# Fitting a minibinder to phosphoglycerate mutase

This site on phosphoglycerate mutase from Paenibacillus poses a mixed chemical problem. Its helices expose aromatic and aliphatic side chains, while arginines, lysines and a glutamate lie close by. A binder has to cover nonpolar surface without stripping water from charged groups that it cannot then pair.

Target sequence: MIIGLVRHFKVTYKPISTWMNSEEFNQWIEEYNKSGVSPPESTGHGVEWNMCLSSDLSRATVTAEMLHKGQIIKTDQLREIAMRSVTSTQIKLHYYMWLFIIRIAWLVSHKSQDETKAETILRAKQVVDQIEENDKGSNILVVSHGAFMRVLYQELIRRGYKGRGFAKPKNGKLYTFEKK

Starting 74-residue minibinder: MPGRPFRAILRILERDPALRREIVRNAAEILGGDPEARRAERRYERSGSSSGEMSADEVELLYLFFLWSLEYPR

Computed backbone of the complex, before any changes:
């Protein structure tokens, strides 16, 4: 079985301002979620996939439809790790500070976030279980998101899959994993 | 650009060694498949944790986790 991981194509939305209060940051996330993607000049990877498992978020489903013409199964189990501002405030922070604080909050299971680290790891395990229910000769394309793909990668390595790792997956790049 | 926000966060974490250690430990778990992160984790474990001063290995792991957080909006 070959498992291919792909982060959705780059989102076209660009923020107007880089310094945001909590409301402006949450609005930036909403606009990001509504935005389209910018596919590369070449979309194919030269691999024939038996099926595609995709996040149900539009940026991922659009990417999956561009990469695979066969069966695509959409699931919320492949969604990006949930994000929201940790507190309501009128103080403006650089949006990089918001993003980092939010990931720290998730990491320590802070109540401000809808999803804990443990819940994220569990759904990564459930996704790999679903993939492994397919025939061992199958090639499975997985379209997901940057932060969750890191958690999914860790689960694949824990199960003995081999492949080139990543800390920051590039949009649209194929990362392949195989278990003897 | 990532330097200014990251340095500000480092200054905050220097004042709370317990929170810093928890973040570093959990970040190493998330980044553990990355060879660079794995090497930094091994160095950190060998040096032992310092409650006072942030080690270069802690800074490296925090920086890799910071970069990870910037690339992965919803």
């Amino acid at each position: 079985m070959i498992i291919g991981l792909v982060r959705h194509f780059k989102v076209t939305y660009k923020p107007i301002s880089t310094w945001m209060n909590s409301e402006e940051f949450n609005q930036w996330i909403e606009e990001y979620n509504k935005s389209g993607v910018s596919p590369p000049e070449s979309t194919g990877h030269g691999v024939e996939w038996n099926m595609c498992l995709s996040s149900d978020l539009s940026r991922a489903t659009v990417t999956a439809e561009m990469l695979h013409k066969g069966q695509i199964i959409k699931t919320d189990q492949l969604r990006e790790i949930a994000m929201r501002s940790v507190t309501s405030t009128q103080i403006k922070l650089h949006y990089y500070m918001w993003l980092f604080i939010i990931r720290i909050a998730w990491l320590v299971s802070h109540k401000s976030q809808d999803e804990t680290k443990a819940e994220t790891i569990l759904r990564a395990k459930q996704v790999v279980d679903q993939i492994e229910e397919n025939d061992k000769g199958s090639n499975i394309l997985v379209v997901s998101h940057g932060a969750f793909m890191r958690v999914l990668y860790q689960e694949l390595i824990r199960r003995g899959y081999k492949g080139r790792g990543f800390a920051k997956p590039k949009n649209g790049k194929l990362y392949t994993f195989e278990k003897k | 650009m990532p330097g200014r926000p990251f340095r500000a966060i480092l200054r905050i974490l220097e004042r709370d060694p317990a929170l810093r250690r928890e973040i570093v430990r959990n970040a190493a778990e998330i980044l553990g498949g990355d060879p660079e992160a794995r090497r930094a984790e091994r160095r950190y474990e060998r040096s032992g944790s310092s409650s006072g001063e942030m080690s270069a290995d802690e800074v490296e792991l925090l920086y890799l986790f910071f970069l990870w957080s910037l690339e992965y909006p919803r």

All structures and binding outcomes here are computational predictions, not measurements. Each variant is built on, and compared with, the template, meaning the best design so far. Mutations always refer to the binder.

## 1. I23V

I23V leaves predicted binding about the same. In binder helix 2, isoleucine rests against target I104 and L107, whereas valine, one carbon shorter, keeps only I104. That contact with L107 appears dispensable, and the starting design remains the template.

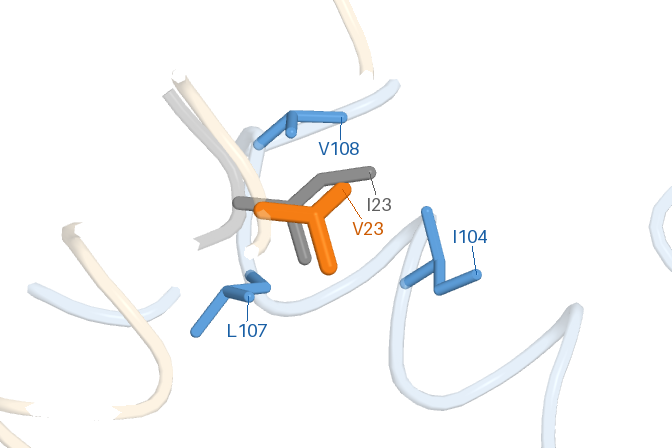
I23V beside target I104, L107 and V108, with the old side chain gray, the new one orange and target residues blue. In every panel, a dashed line is a polar contact in that particular model; the text counts only contacts that most of the models share.

## 2. I9G and R74E

Together, I9G and R74E make little difference to predicted binding. Glycine gives up most of isoleucine's contact with target F100, and the terminal glutamate finds no lasting partner. Binder E71 gains a hydrogen bond to target Y32, which may compensate. Neither mutation is kept.

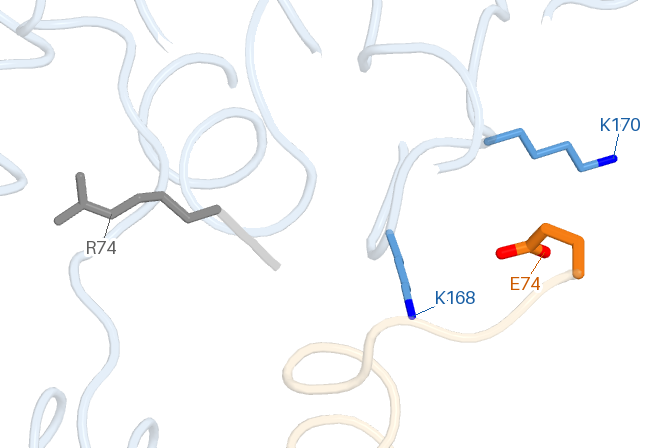
R74E near target K168 and K170, with the old binder overlaid on the new pose.

## 3. L31F and R74G

With L31F and R74G, predicted binding is essentially unchanged. Position 31 trades a backbone hydrogen bond to target R150 for packing against it. Position 74, which only grazed target Y32, now bonds to target R7 through the backbone. These exchanges bring no evident advantage, so the template stands.

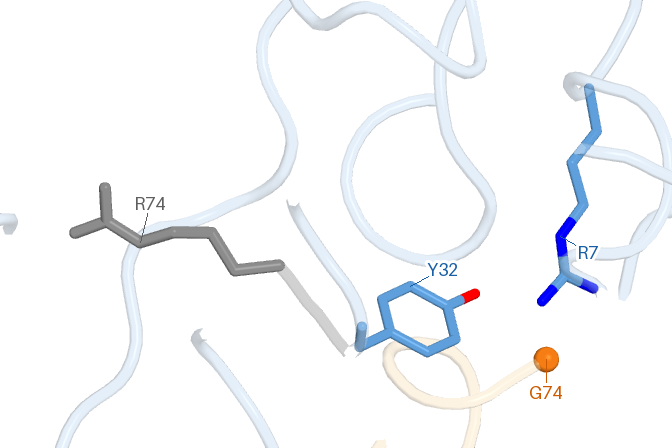
R74G near target R7 and Y32, with the old binder overlaid on the new pose.

## 4. I23A and L31Y

The pair I23A and L31Y is predicted to impair binding and is dropped. The variant cannot be placed reliably, so its contacts are unknown. Alanine may be too short to cover target I104, or tyrosine's hydroxyl may fit badly near target R150.

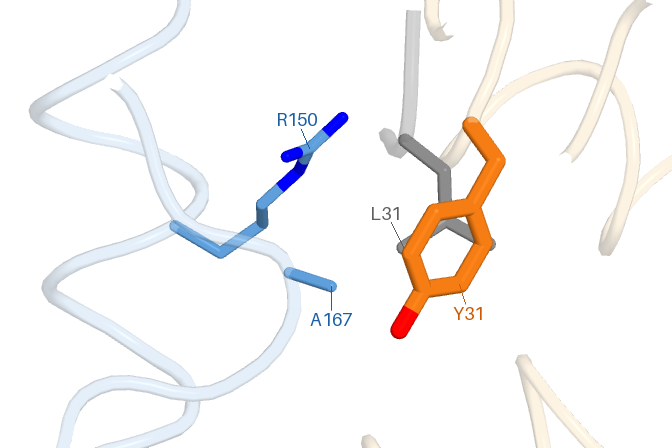
L31Y beside target R150 and A167.

## 5. D34Q and L70W

Combining D34Q with L70W gives a poorer predicted binder, which is set aside. In the template, loop residue D34 brushes target R150 and A167, and L70 in helix 4 lies against target Y96 and L99. No dependable model of the variant emerges, leaving lost negative charge and tryptophan crowding as conjectures.

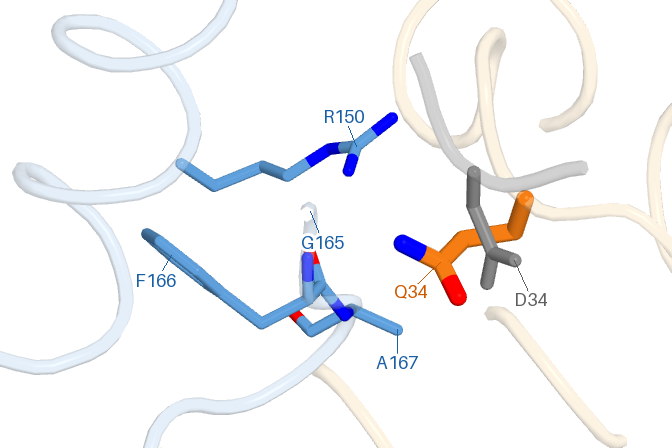
D34Q beside target R150, F166 and A167.

## 6. P2K and L19F

P2K with L19F is predicted to improve binding. Lysine keeps proline's contact with target Y96. Leucine 19 had no consistent partner, but phenylalanine reaches target I104 and V108. Covering these nonpolar side chains with a ring plausibly helps, although neither mutation is tested alone. Both enter the template.

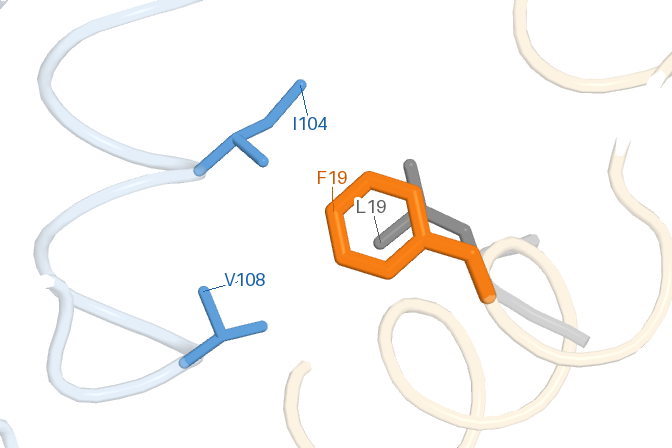
L19F beside target I104 and V108.

## 7. F6L and E71S

The variant carrying F6L and E71S is a poorer predicted binder. Leucine still touches target F100, but binder F19 loses target I104. Serine preserves the backbone hydrogen bond to target R7 yet, being neutral, cannot replace glutamate's salt bridge to it. Either loss could matter, and both mutations are discarded.

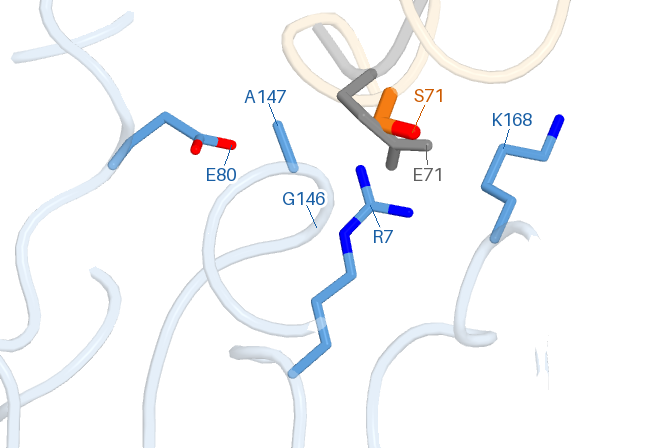
E71S beside target R7, G146 and K168.

## 8. N26W and L70W

N26W plus L70W is predicted to impair binding severely and is rejected. In the template, N26 lies on target L107 and hydrogen bonds to target K117. Tryptophan lacks asparagine's accepting oxygen, and two large rings may crowd the interface, but the modelled placement is too uncertain to confirm this.

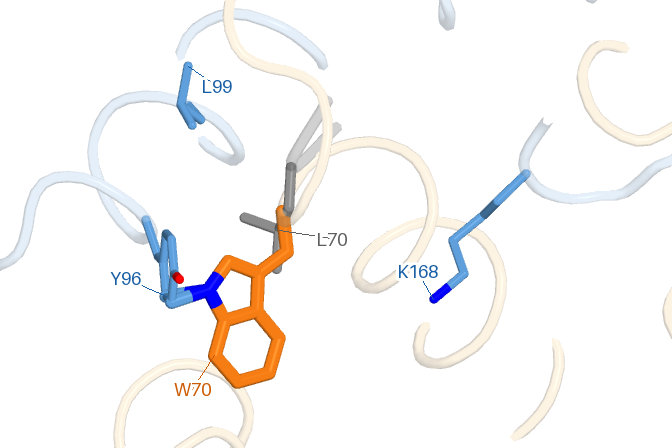
L70W beside target Y96, L99 and K168.

## 9. P5V

P5V yields a better predicted binder. Valine retains proline's contacts with target Y96 and M97 and adds H94. Binder M1 and I9 also gain contacts on this patch, though some packing elsewhere is lost. Removing proline's rigid ring may let helix 1 settle more snugly. V5 is carried forward.

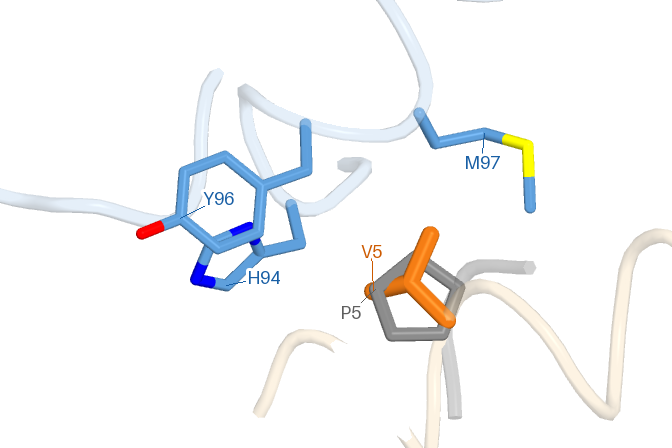
P5V beside target H94, Y96 and M97.

## 10. M1Q and Y72L

M1Q and Y72L together leave predicted binding roughly level. Glutamine keeps target H94 but loses Y96. Leucine forfeits tyrosine's hydrogen bond to target N33 and its packing on target I29 and E80, while picking up W28 and L99. Gains and losses may cancel, and the template is retained.

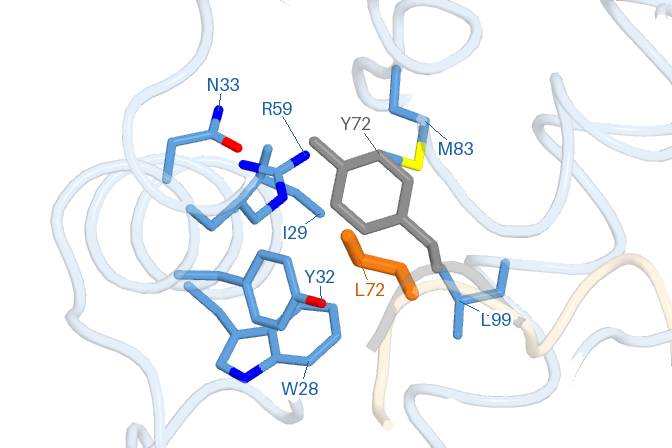
Y72L beside target W28, Y32, N33, M83 and L99.

## 11. E22Q and L70H

E22Q with L70H is predicted to impair binding, so neither is adopted. Glutamine, like glutamate, only skims target V108, and histidine meets target Y96 and L99 as leucine did. These contacts do not explain the decline, although a polar ring may be costly to bury there.

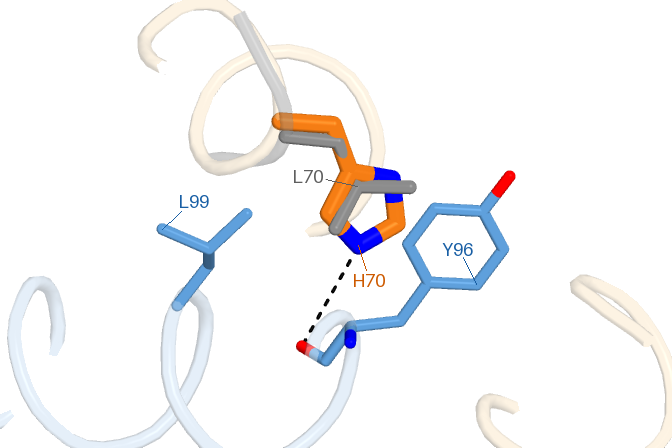
L70H beside target Y96 and L99.

## 12. E22R and L70I

E22R with L70I is predicted to improve binding. Where glutamate hardly reached target V108, the longer arginine lies against it and donates a hydrogen bond to its backbone. Isoleucine keeps a nonpolar contact with target Y96 and L99, and binder F6 and F19 regain packing. Either mutation may contribute, and both join the template.

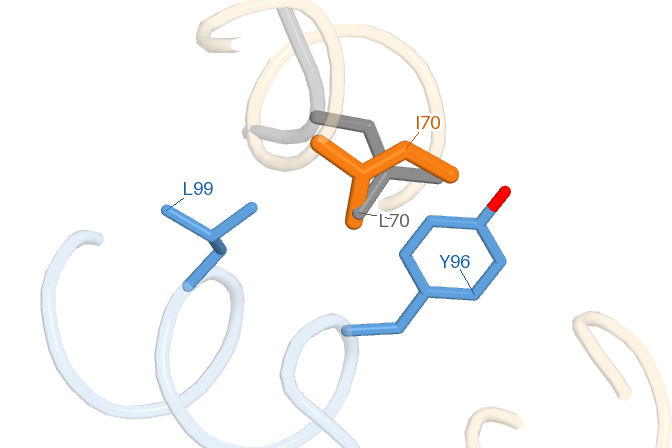
L70I beside target Y96 and L99.

## 13. I23L and R74W

Introducing I23L and R74W produces a poorer predicted binder. Leucine keeps target I104 but loses L107, while position 74 switches its backbone hydrogen bond from target Y32 to R7. Similar changes were tolerated earlier, so the accompanying loss of binder R22's hold on target V108 may matter more. The template stays.

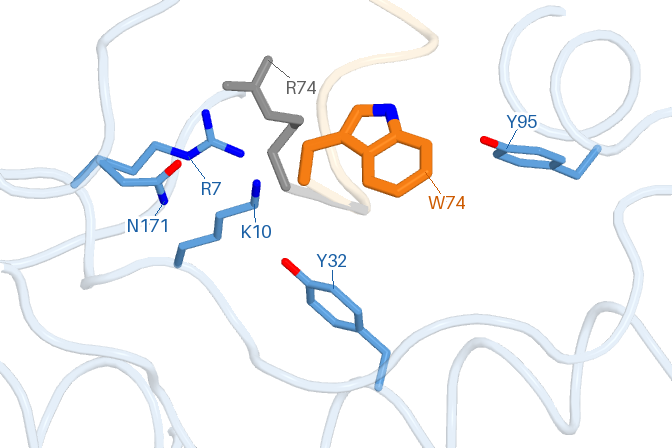
R74W beside target R7, K10 and Y32.

## 14. Y72I

Y72I has little effect on predicted binding and is not kept. Isoleucine still meets target E80 and M83, and backbone hydrogen bonds to target R7 and Y32 replace tyrosine's bond to N33. An aromatic ring seems optional here.

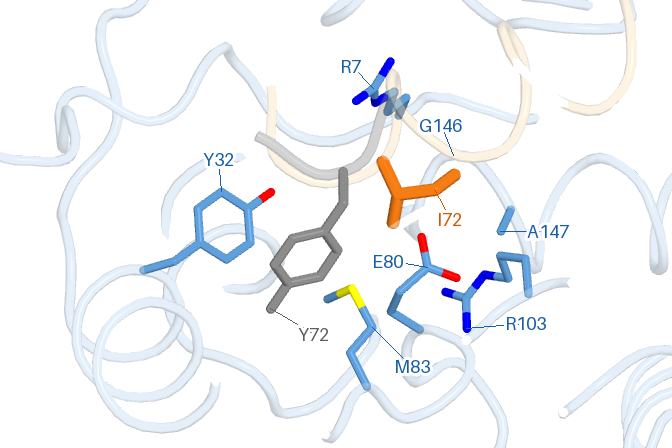
Y72I beside target R7, Y32, E80 and M83.

## 15. F65E

F65E gives a far poorer predicted binder and is discarded. The template's phenylalanine nestles among target F100, R103, I104 and L107, and without it no trustworthy complex is modelled. Glutamate probably both removes central packing and puts a charge on a largely nonpolar surface, a cost that nearby R103 apparently cannot offset.

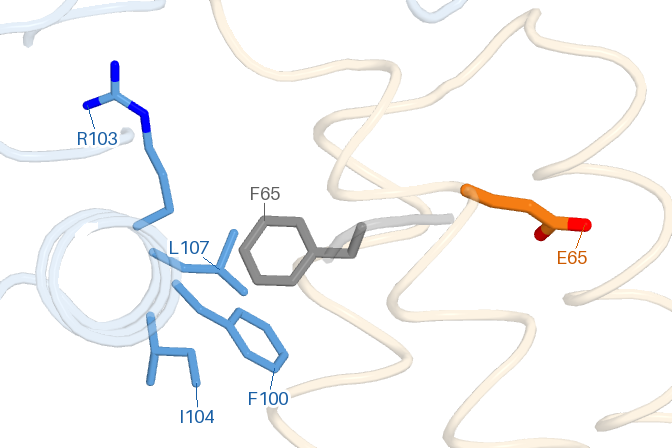
F65E near target F100, R103, I104 and L107, with the variant overlaid on the earlier design's pose.

## 16. D34E and P73A

D34E combined with P73A is predicted to improve binding. Glutamate, one carbon longer than aspartate, turns a glancing contact with target R150 into a salt bridge. Proline sat on target W28 and L99, whereas alanine meets target R103 and A147, with a backbone hydrogen bond to R103. Longer reach and a freer tail may both help, and both mutations are kept.

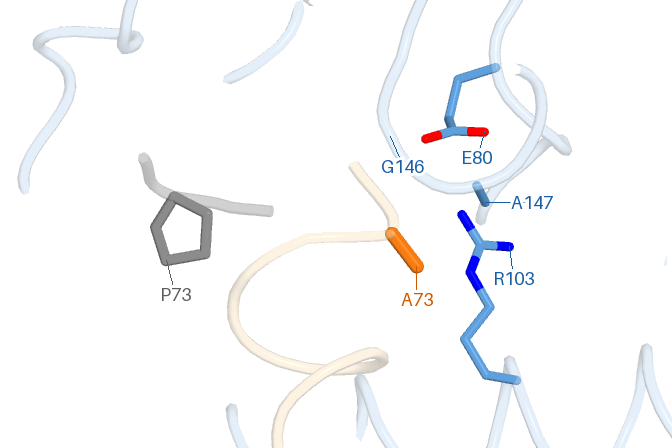
P73A near target E80, R103 and A147, with the old binder overlaid on the new pose.

## 17. I30L and R74Q

I30L and R74Q leave predicted binding much as it is. Leucine preserves packing on target W106 and backbone hydrogen bonds to R150 and Q154, exchanging side-chain contact with K117 for L107 and R150. Glutamine keeps backbone bonds to target H8 and E80 but loses that to R7. The template is unchanged.

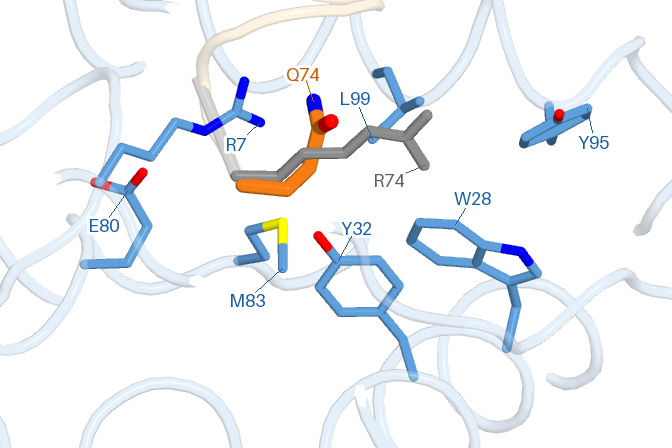
R74Q beside target R7, Y32, E80 and M83.

## What this target wants from a binder

The best design is variant 16, a far better predicted binder than the start, with a confidently modelled interface. It carries P2K, P5V, L19F, E22R, D34E, L70I and P73A.

Final sequence: MKGRVFRAILRILERDPAFRRRIVRNAAEILGGEPEARRAERRYERSGSSSGEMSADEVELLYLFFLWSIEYAR

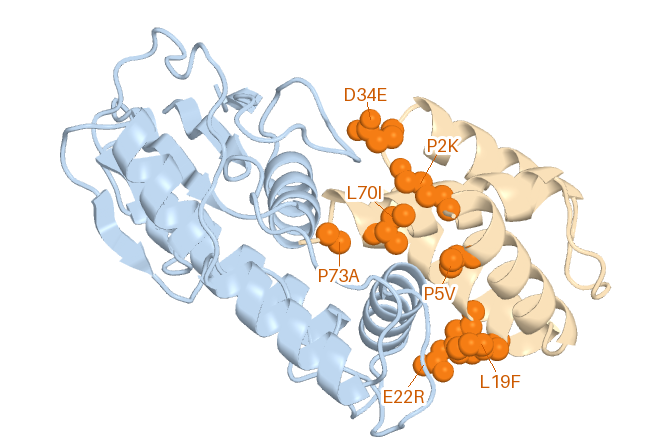
The final complex, with the target pale blue, the binder pale orange and side chains that differ from the start as orange spheres.

The predictions favor broad nonpolar coverage of the target's helical surface from Y96 to V108. Binder F65 sits at its center, supported by I9, I23, F66 and W68. Valine is preferred to proline at binder position 5, and the improved designs place a phenylalanine at 19 and keep a moderate aliphatic side chain at 70.

Around this core, the predictions favor polar groups that reach their partners: binder R22 to the backbone of target V108, binder N26 and E29 to target K117, and binder E34 to target R150. Apart from P5V, the retained mutations arrive in pairs, so their individual value is inferred. The binder's tail relies heavily on backbone hydrogen bonds and accepts several side chains at 72 and 74.

The clearest thing to avoid is a negative charge at binder position 65. Paired mutations also suggest caution with tryptophan at 26, 70 or 74, histidine at 70, alanine or leucine at 23, and removal of the acids at 34 and 71.